Student: The target is the YjcQ protein from Cyanophyceae: MSIPTNERRDDIIYFLLNKVKHSEEPQNIEYFRQDFDGKIVEKDEVLKHLEYVMEKGYLKGEMMDGARASQQGDEAPFAVCKNAEITQEGLNVLRTDFFKV

The starting antibody Fv, numbered sequentially along each chain, is: VH: EVQLVESGGALVQPGRSLRLSCAASGFTFSSTAMHWVRQAPGKGLEWVSGINISGSLTGYADSVKGRFTISRDNAKNSLYLQVNSLRAEDTALYYCVKFGGLRVNADDPPISFQYWGQGTLVTVSS VL: DIVMTQFPLSLPVTPGEPASISCRSSQSLLLGKGSNYLDWYLQKPGQSPQLLIYLASNRASGVPDRFSGSGSGTDFTLKISRVEAEDVGVYYCMQDYDAFTFGQGTRLEIK

Co-folded model of the target and the binder:
């Protein structure tokens, strides 16, 4: 399900892709609150954006709701992407003048 | 034609502050990440700061973190750099730089720092 | 931080002869399906820097084909097949693999 343009947050997209941009092989990635550099984000927001970047083909892997199984404290991840691998399309997006900082 | 015009550089004493500005034209400013790169007299280039299209993401060189703040006003096609607590080593020509690419598209070739202004000079001297 | 080291720092050349400038990074700049996140810039006397080469080997618009870039991983080379008087200036490599770091520059001069 795509995110409406007014709900799409470039900072969330950036942090989701940037965490894995240097990976040399597929790996399991957990996304925690601190991965968003102090931005105010909600779990549902992170999950929707993770789904968005996977639907766009920027990130491969299997999305899981990290807090679904154990939302029992501050250490539970917002989301998990198993066998995460950034695609060339994802790397290109990170390098466009839209995201490159 | 892309144009980037910096202003706000001055001669100031250490510990003072300045606000540098960059007026942009010739492209869709609101769709472009923008950067500041500086060059001390007779020295090489140093990236200082960058900002994404919405201003939601910013980056800083370690040498300026906590003292400099990048911002943009997309309605005015303007990029800013607030430079606080200036030190002698901040003396430099400050360039406004447009990162390449004019739209978000995975098929577009990524192009790096393609357009540079002429710079605005900050001199920090006691 | 990724350190970029250029050599030589000063390069006197005779017009019409080739020139070669080397850039070495402290870690690999190779990412994705073979993209090397390395640029080359020229700053002519009294001018702002201008992009020559991006992603190690792609010439920017308007750059003459006597300029070519090569290399991969940690070692990169800019070549000028026949130096012209207008090529005088300082050449910088830059990585954008992680943040942005410039080399210290190579001054090309006509001797």
């Amino acid at each position: 399900m795509s995110i409406p343009t007014n709900e799409r947050r470039d900072d969330i997209i950036y942090f989701l892709l940037n965490k894995v941009k240097h990976s040399e092989e597929p790996q399991n990635i957990e996304y925690f609150r601190q991965d968003f550099d102090g931005k105010i984000v909600e779990k549902d927001e992170v999950l929707k954006h993770l789904e968005y970047v996977m639907e766009k083909g920027y990130l491969k892997g299997e999305m899981m709701d990290g807090a679904r199984a154990s939302q029992q404290g501050d250490e539970a991840p917002f989301a998990v992407c198993k066998n995460a691998e950034i695609t060339q399309e994802g790397l290109n997006v990170l390098r466009t003048d839209f995201f490159k900082v | 034609e892309v144009q980037l015009v910096e202003s706000g550089g001055a001669l100031v004493q250490p510990g003072r502050s300045l606000r540098l500005s960059c007026a942009a034209s010739g492209f869709t400013f609101s769709s472009t990440a923008m950067h500041w790169v500086r060059q001390a007299p007779g020295k090489g280039l140093e990236w200082v700061s960058g900002i994404n299209i919405s201003g939601s993401l910013t980056g800083y060189a370690d040498s300026v973190k906590g003292r400099f703040t990048i911002s943009r006003d997309n309605a005015k096609n303007s990029l800013y750099l607030q430079v606080n607590s200036l030190r002698a080593e901040d003396t430099a020509l400050y360039y406004c730089v447009k990162f390449g690419g004019l739209r978000v598209n995975a098929d577009d070739p990524p192009i790096s720092f393609q357009y540079w202004g002429q710079g605005t000079l900050v001199t920090v001297s006691s | 931080d990724i350190v970029m080291t250029q050599f030589p720092l000063s390069l006197p050349v005779t017009p019409g002869e080739p020139a070669s400038i080397s850039c070495r990074s402290s870690q690999s700049l190779l990412l994705g399906k073979g993209s090397n996140y390395l640029d080359w810039y020229l700053q002519k006397p009294g001018q702002s820097p201008q992009l020559l080469i991006y992603l190690a080997s792609n010439r920017a618009s308007g750059v003459p084909d006597r300029f070519s870039g090569s290399g991969s991983g940690t070692d990169f080379t800019l070549k000028i097949s026949r130096v012209e008087a207008e090529d005088v200036g300082v050449y910088y490599c830059m990585q954008d693999y992680d943040a942005f770091t410039f080399g210290q520059g190579t001054r090309l001069e006509i001797k």

How does it sit?

Tutor: Every structure and outcome here is computed, not measured. I label binder residues VH or VL; the rest are the target's. Helical R95 is surrounded by VH F99, P110 and S112 and by VL Y37 and D96, the last forming a salt bridge. VH L57 lies against D11, Y14 and F15, while VL L31, Y97 and D98 meet loop residue H22.

Student: Is the effect of VL D96Q with VL D98N on affinity positive, negative or null?

Tutor: Strongly negative, by prediction, with no reliable pose. These CDR-L3 aspartates met R95 and H22. Neutral amides cannot form salt bridges, so losing the one to R95 may matter.

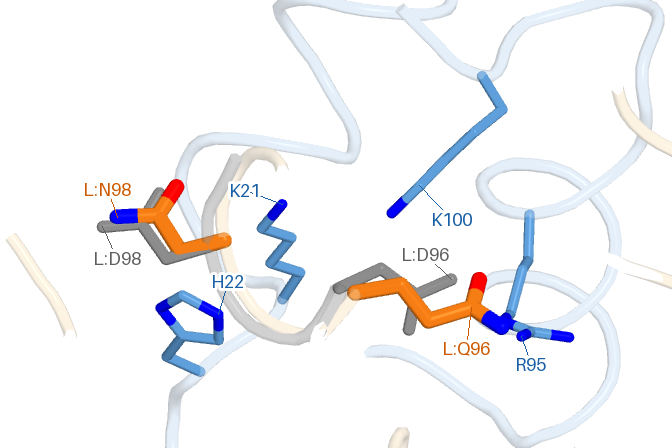
VL D96Q and D98N on the earlier pose near target K21, H22, R95 and K100, with old side chains gray, new ones orange and the target blue. Throughout, dashed lines are the polar contacts of just the one model drawn; only those that persist from model to model count as bonds in the text.

Student: With VH N52S and VH I53K, would the design lose grip?

Tutor: No, its predicted grip tightens. Both CDR-H2 positions only grazed the target. Now VH S52 rests against F98, and VH K53 gives D97 a salt bridge and a backbone hydrogen bond. Charge complementarity and a better fit plausibly share the credit. This becomes the template, the design that further substitutions build on.

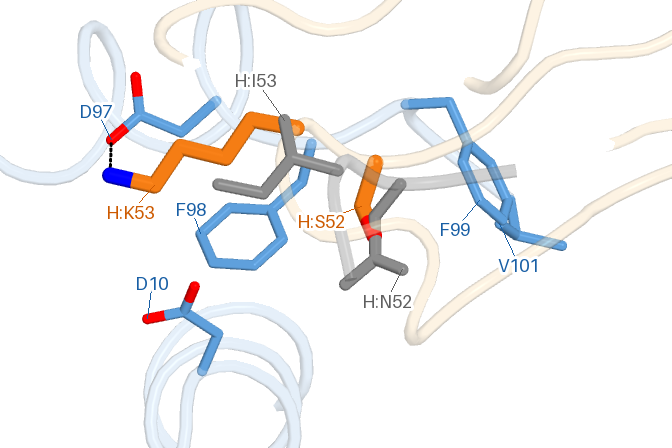
VH I53K and N52S beside target D10, D97 and F98.

Student: Say whether VH K53T with VH A106S raises binding.

Tutor: It doesn't; predicted binding falls sharply, without a dependable pose. Threonine cannot keep the salt bridge to D97, a possible cause, though VH A106 also lay against Q88 and E89.

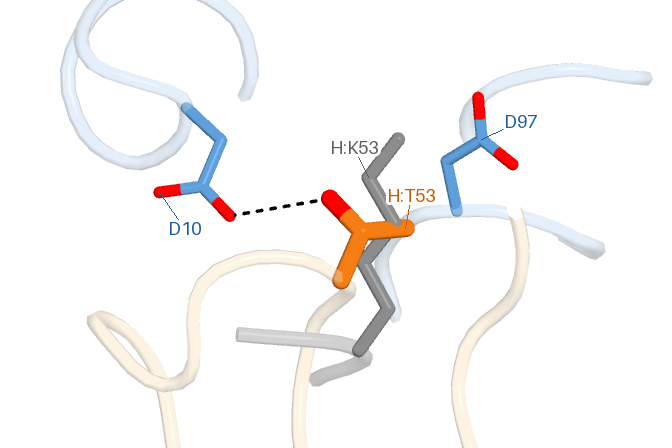
VH K53T near target D10 and D97.

Student: Do VH G101L and VL F100Y make a weaker or stronger partner?

Tutor: Stronger, the prediction suggests. In CDR-H3, leucine reaches T96 where glycine had no steady contact. In CDR-L3, phenylalanine only brushed K100; tyrosine lies against target F99 and hydrogen-bonds to the K100 backbone, as its hydroxyl allows. Either could help, and both join the template.

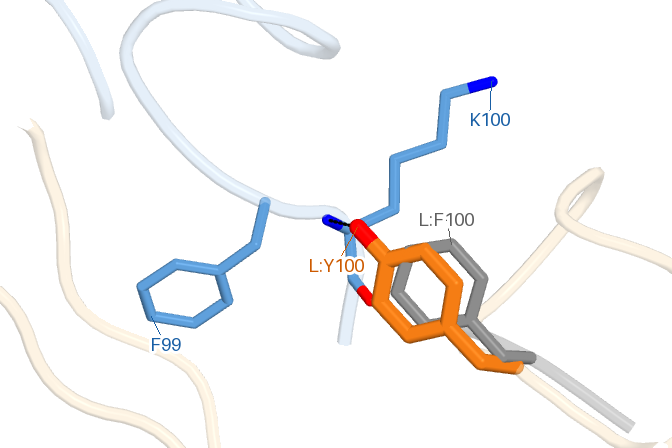
VL F100Y beside target F99 and K100.

Student: What sign has the effect of VH G50V with VH D108P?

Tutor: Negative, and large, as modelled. Valine gains contact with target F99, but proline loses the backbone hydrogen bond VH D108 made to N92, and VH P110 stops resting on R95. Proline may distort CDR-H3.

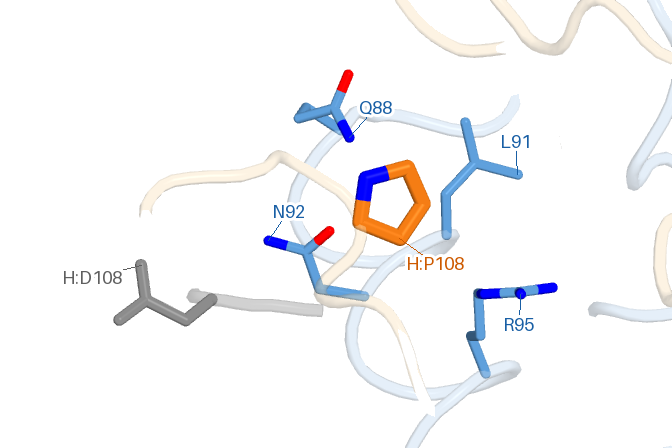
VH D108P near target Q88, L91, N92 and R95.

Student: Would VH L57D with VL S35N loosen the grip?

Tutor: Yes, considerably, by prediction, and no trustworthy pose emerges. VL S35 had no steady contact, but VH L57 nestled among target D11, Y14, F15, F98 and F99. Aspartate probably suits that aromatic patch and its acidic neighbor poorly.

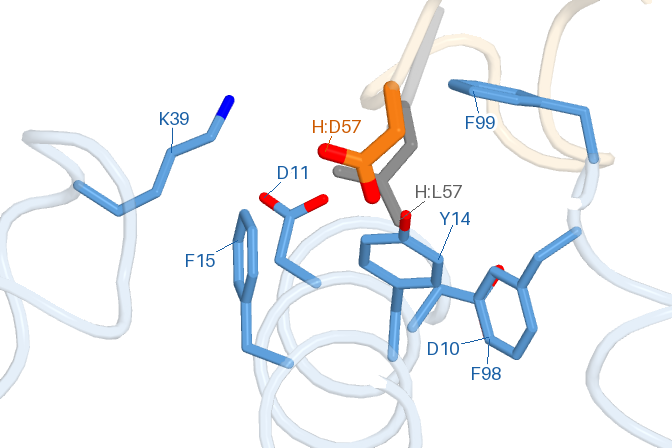
VH L57D among target D11, Y14, F15, F98 and F99.

Student: Do VH S52W and VL Y37F raise binding?

Tutor: They don't; computed binding drops steeply, leaving the pose uncertain. Tryptophan may be too bulky where serine fitted against F98. VL Y37, which lay against R95, also loses its hydroxyl.

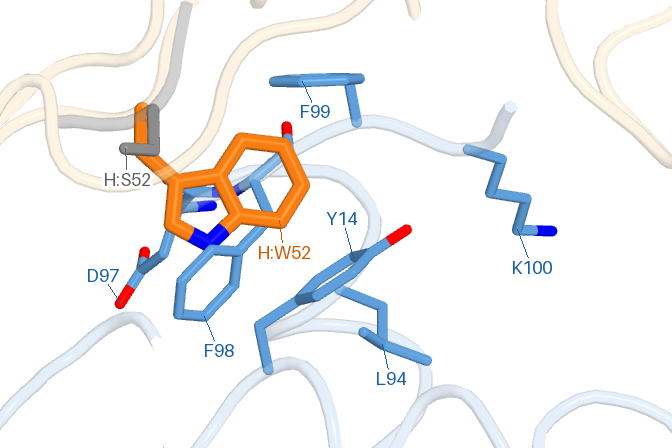
VH S52W on the template's pose near target Y14, D97, F98 and F99.

Student: Is the VH P109R, VL L55R variant weaker or stronger?

Tutor: Much weaker, the prediction says. Both original residues only skimmed R95, and neither arginine finds a firm partner. The pose shifts, breaking hydrogen bonds from VH T32 and A33 to the T96 backbone. Added positive charge near R95 may be responsible.

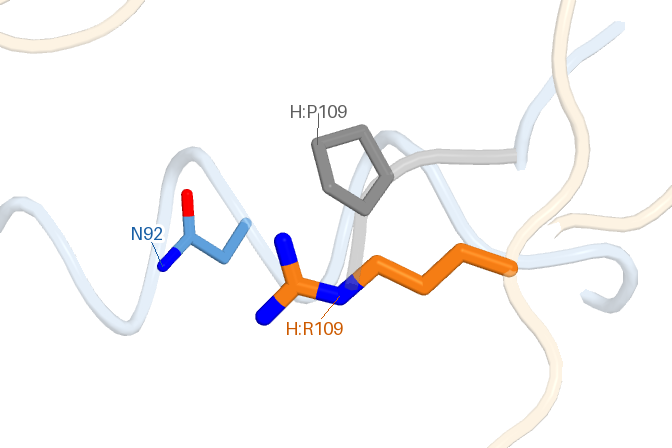
VH P109R near target N92.

Student: Is VH G59V with VH P109E positive, negative or null?

Tutor: Positive, as predicted. In CDR-H2, glycine hardly reached target F99, whereas valine presses against both it and V101. The glutamate only brushes N92, so hydrophobic packing seems the likelier explanation, although neither substitution is isolated. The template takes both.

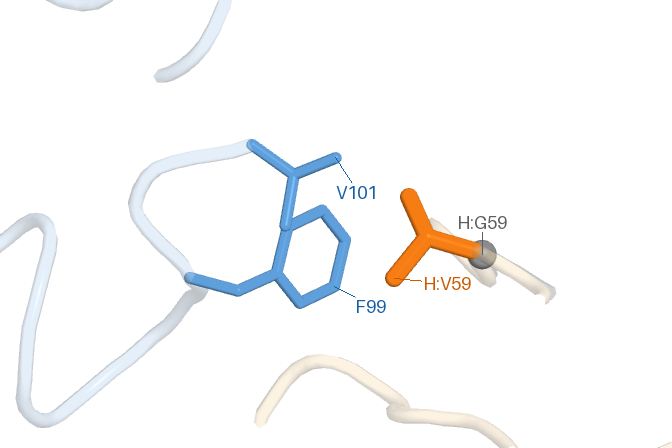
VH G59V beside target F99 and V101.

Student: Would the design lose grip with VH L57D and VH P110L?

Tutor: Yes, its expected grip loosens greatly, with no credible pose. Aspartate again replaces the leucine in the aromatic patch, strengthening that suspicion. But the proline that fitted against N92, R95 and T96 goes too.

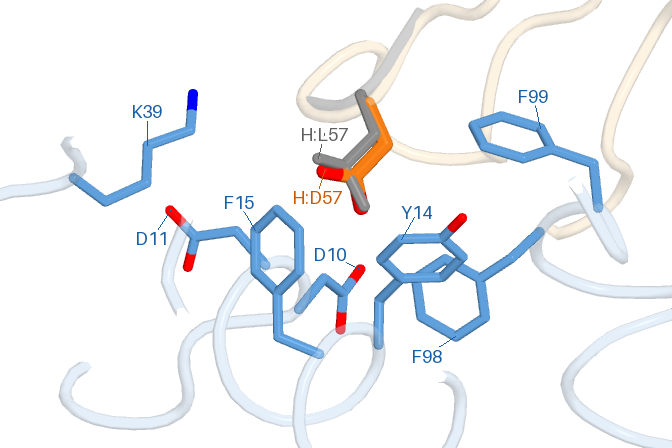
VH L57D on the template's pose among target D11, Y14, F15, F98 and F99.

Student: Say whether VH T58E with VH F99W raises binding.

Tutor: It doesn't; modelled binding is far lower. Position VH 58 stays peripheral, while the larger ring at VH 99 trades R95 for K100. The pose moves and those T96 backbone bonds go, perhaps because tryptophan cannot fit where phenylalanine did.

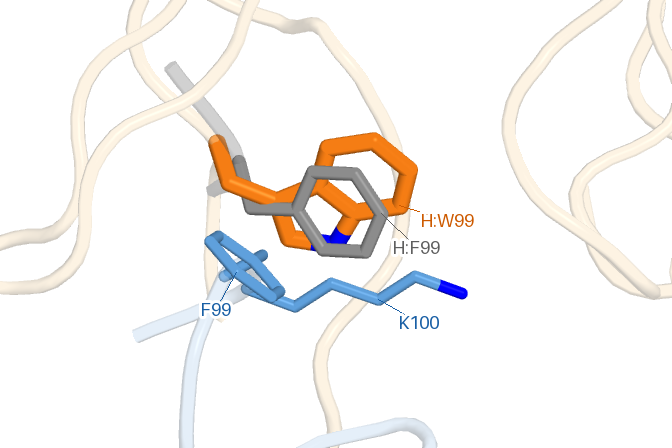
VH F99W near target F99 and K100.

Student: Do VH L101E and VL Y97F give a weaker or stronger partner?

Tutor: Far weaker, by prediction. Glutamate loses leucine's contact with T96. VL F97 still lies against H22, but in a shifted pose its backbone bonds to R95 instead of H22 and K100. Burying a charge against T96 may be costly; the missing hydroxyl's role is unclear.

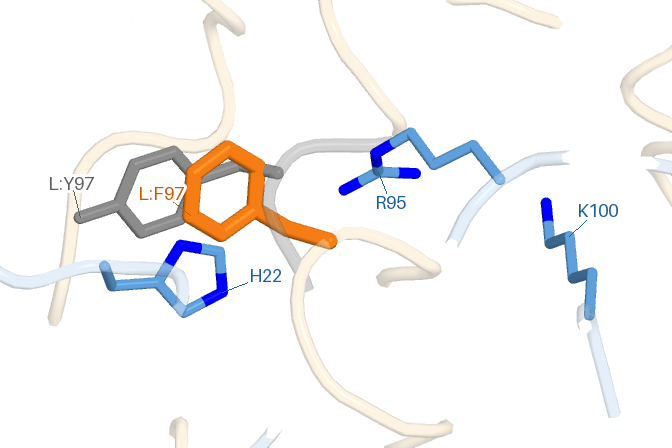
VL Y97F near target H22, R95 and K100.

Student: Which way do VH F99R and VH P110D move affinity?

Tutor: Sharply down, as computed, and no pose is convincing. Both originals offered R95 a nonpolar surface. Arginine could repel it, and aspartate, despite its complementary charge, probably cannot replace proline's shape.

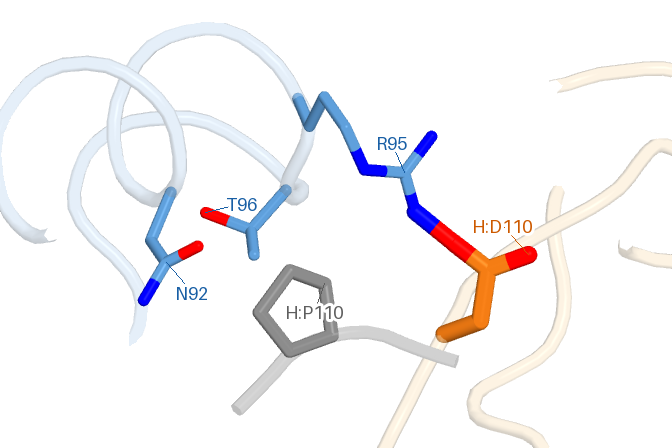
VH P110D near target N92, R95 and T96.

Student: Would VH S31D with VL L31S cost grip?

Tutor: No, the predicted grip stays about the same. VH 31 grazes D97 either way. Serine in CDR-L1 gives up leucine's contacts with H22 and L91, while VL K33 gains a salt bridge to E85. Those contacts may be dispensable or compensated. The template is unchanged.

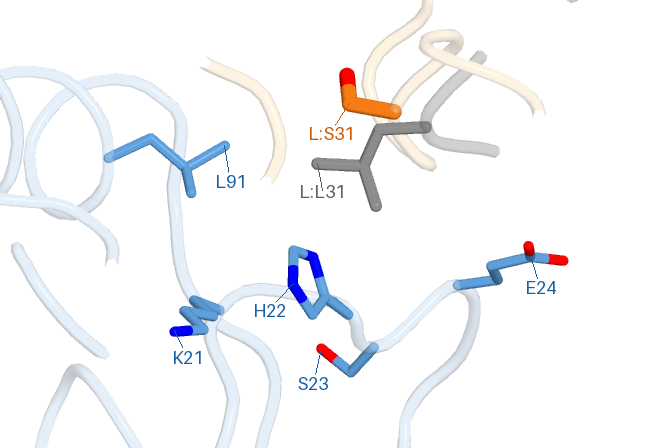
VL L31S near target K21, H22 and L91.

Student: Do VH S54R and VL Y37F raise binding?

Tutor: They don't; predicted binding falls a long way. Arginine turns serine's hydrogen bond to D10 into a salt bridge, and phenylalanine still lies against R95, yet the pose shifts and the T96 backbone bonds are lost. The local contacts don't explain this. Both variants carrying VL Y37F fare badly, but neither isolates it.

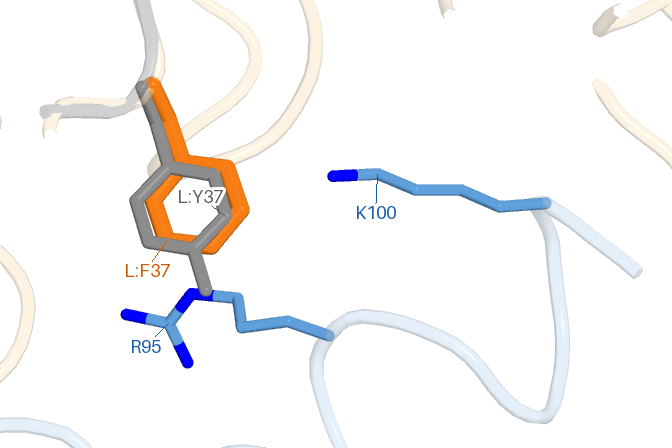
VL Y37F near target R95 and K100.

Student: Which design comes out best?

Tutor: The one with VH N52S, I53K, G59V, G101L and P109E plus VL F100Y. It has a confidently modelled interface and is predicted to bind far better than the start: VH: EVQLVESGGALVQPGRSLRLSCAASGFTFSSTAMHWVRQAPGKGLEWVSGISKSGSLTVYADSVKGRFTISRDNAKNSLYLQVNSLRAEDTALYYCVKFGLLRVNADDEPISFQYWGQGTLVTVSS VL: DIVMTQFPLSLPVTPGEPASISCRSSQSLLLGKGSNYLDWYLQKPGQSPQLLIYLASNRASGVPDRFSGSGSGTDFTLKISRVEAEDVGVYYCMQDYDAYTFGQGTRLEIK

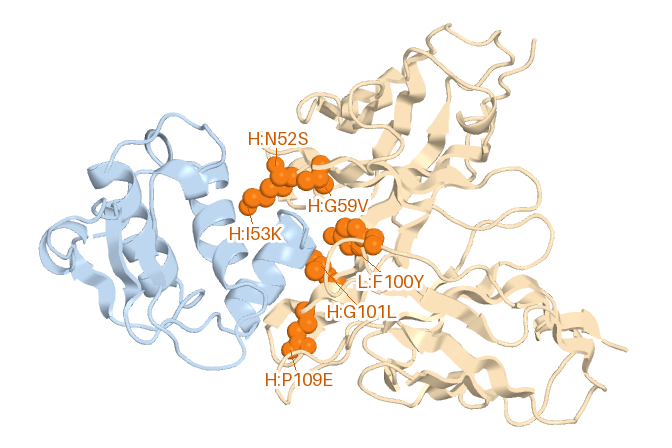
The final complex, target pale blue and binder pale orange, with side chains that differ from the start as orange spheres.

Student: What does this target want from a binder?

Tutor: The predictions favor holding the helix around R95 together with the tail that follows it. For R95, that means an acid at VL 96, phenylalanine at VH 99, proline at VH 110 and tyrosine at VL 37. For T96, it means leucine at VH 101 and backbone bonds from VH T32 and A33, and for D97, lysine at VH 53.

The target's Y14, F15, F98, F99 and V101 appear to suit a small residue at VH 52, aliphatic ones at VH 57 and 59, and tyrosine at VL 100. VL Y97 and D98 cover the H22 loop, while VL L31 seems more negotiable.

The predictions disfavor charges in the nonpolar contacts, tryptophan at VH 52 or 99, extra arginines near R95 and proline at VH 108. Since every step changes two residues, each of these single-position preferences is an inference.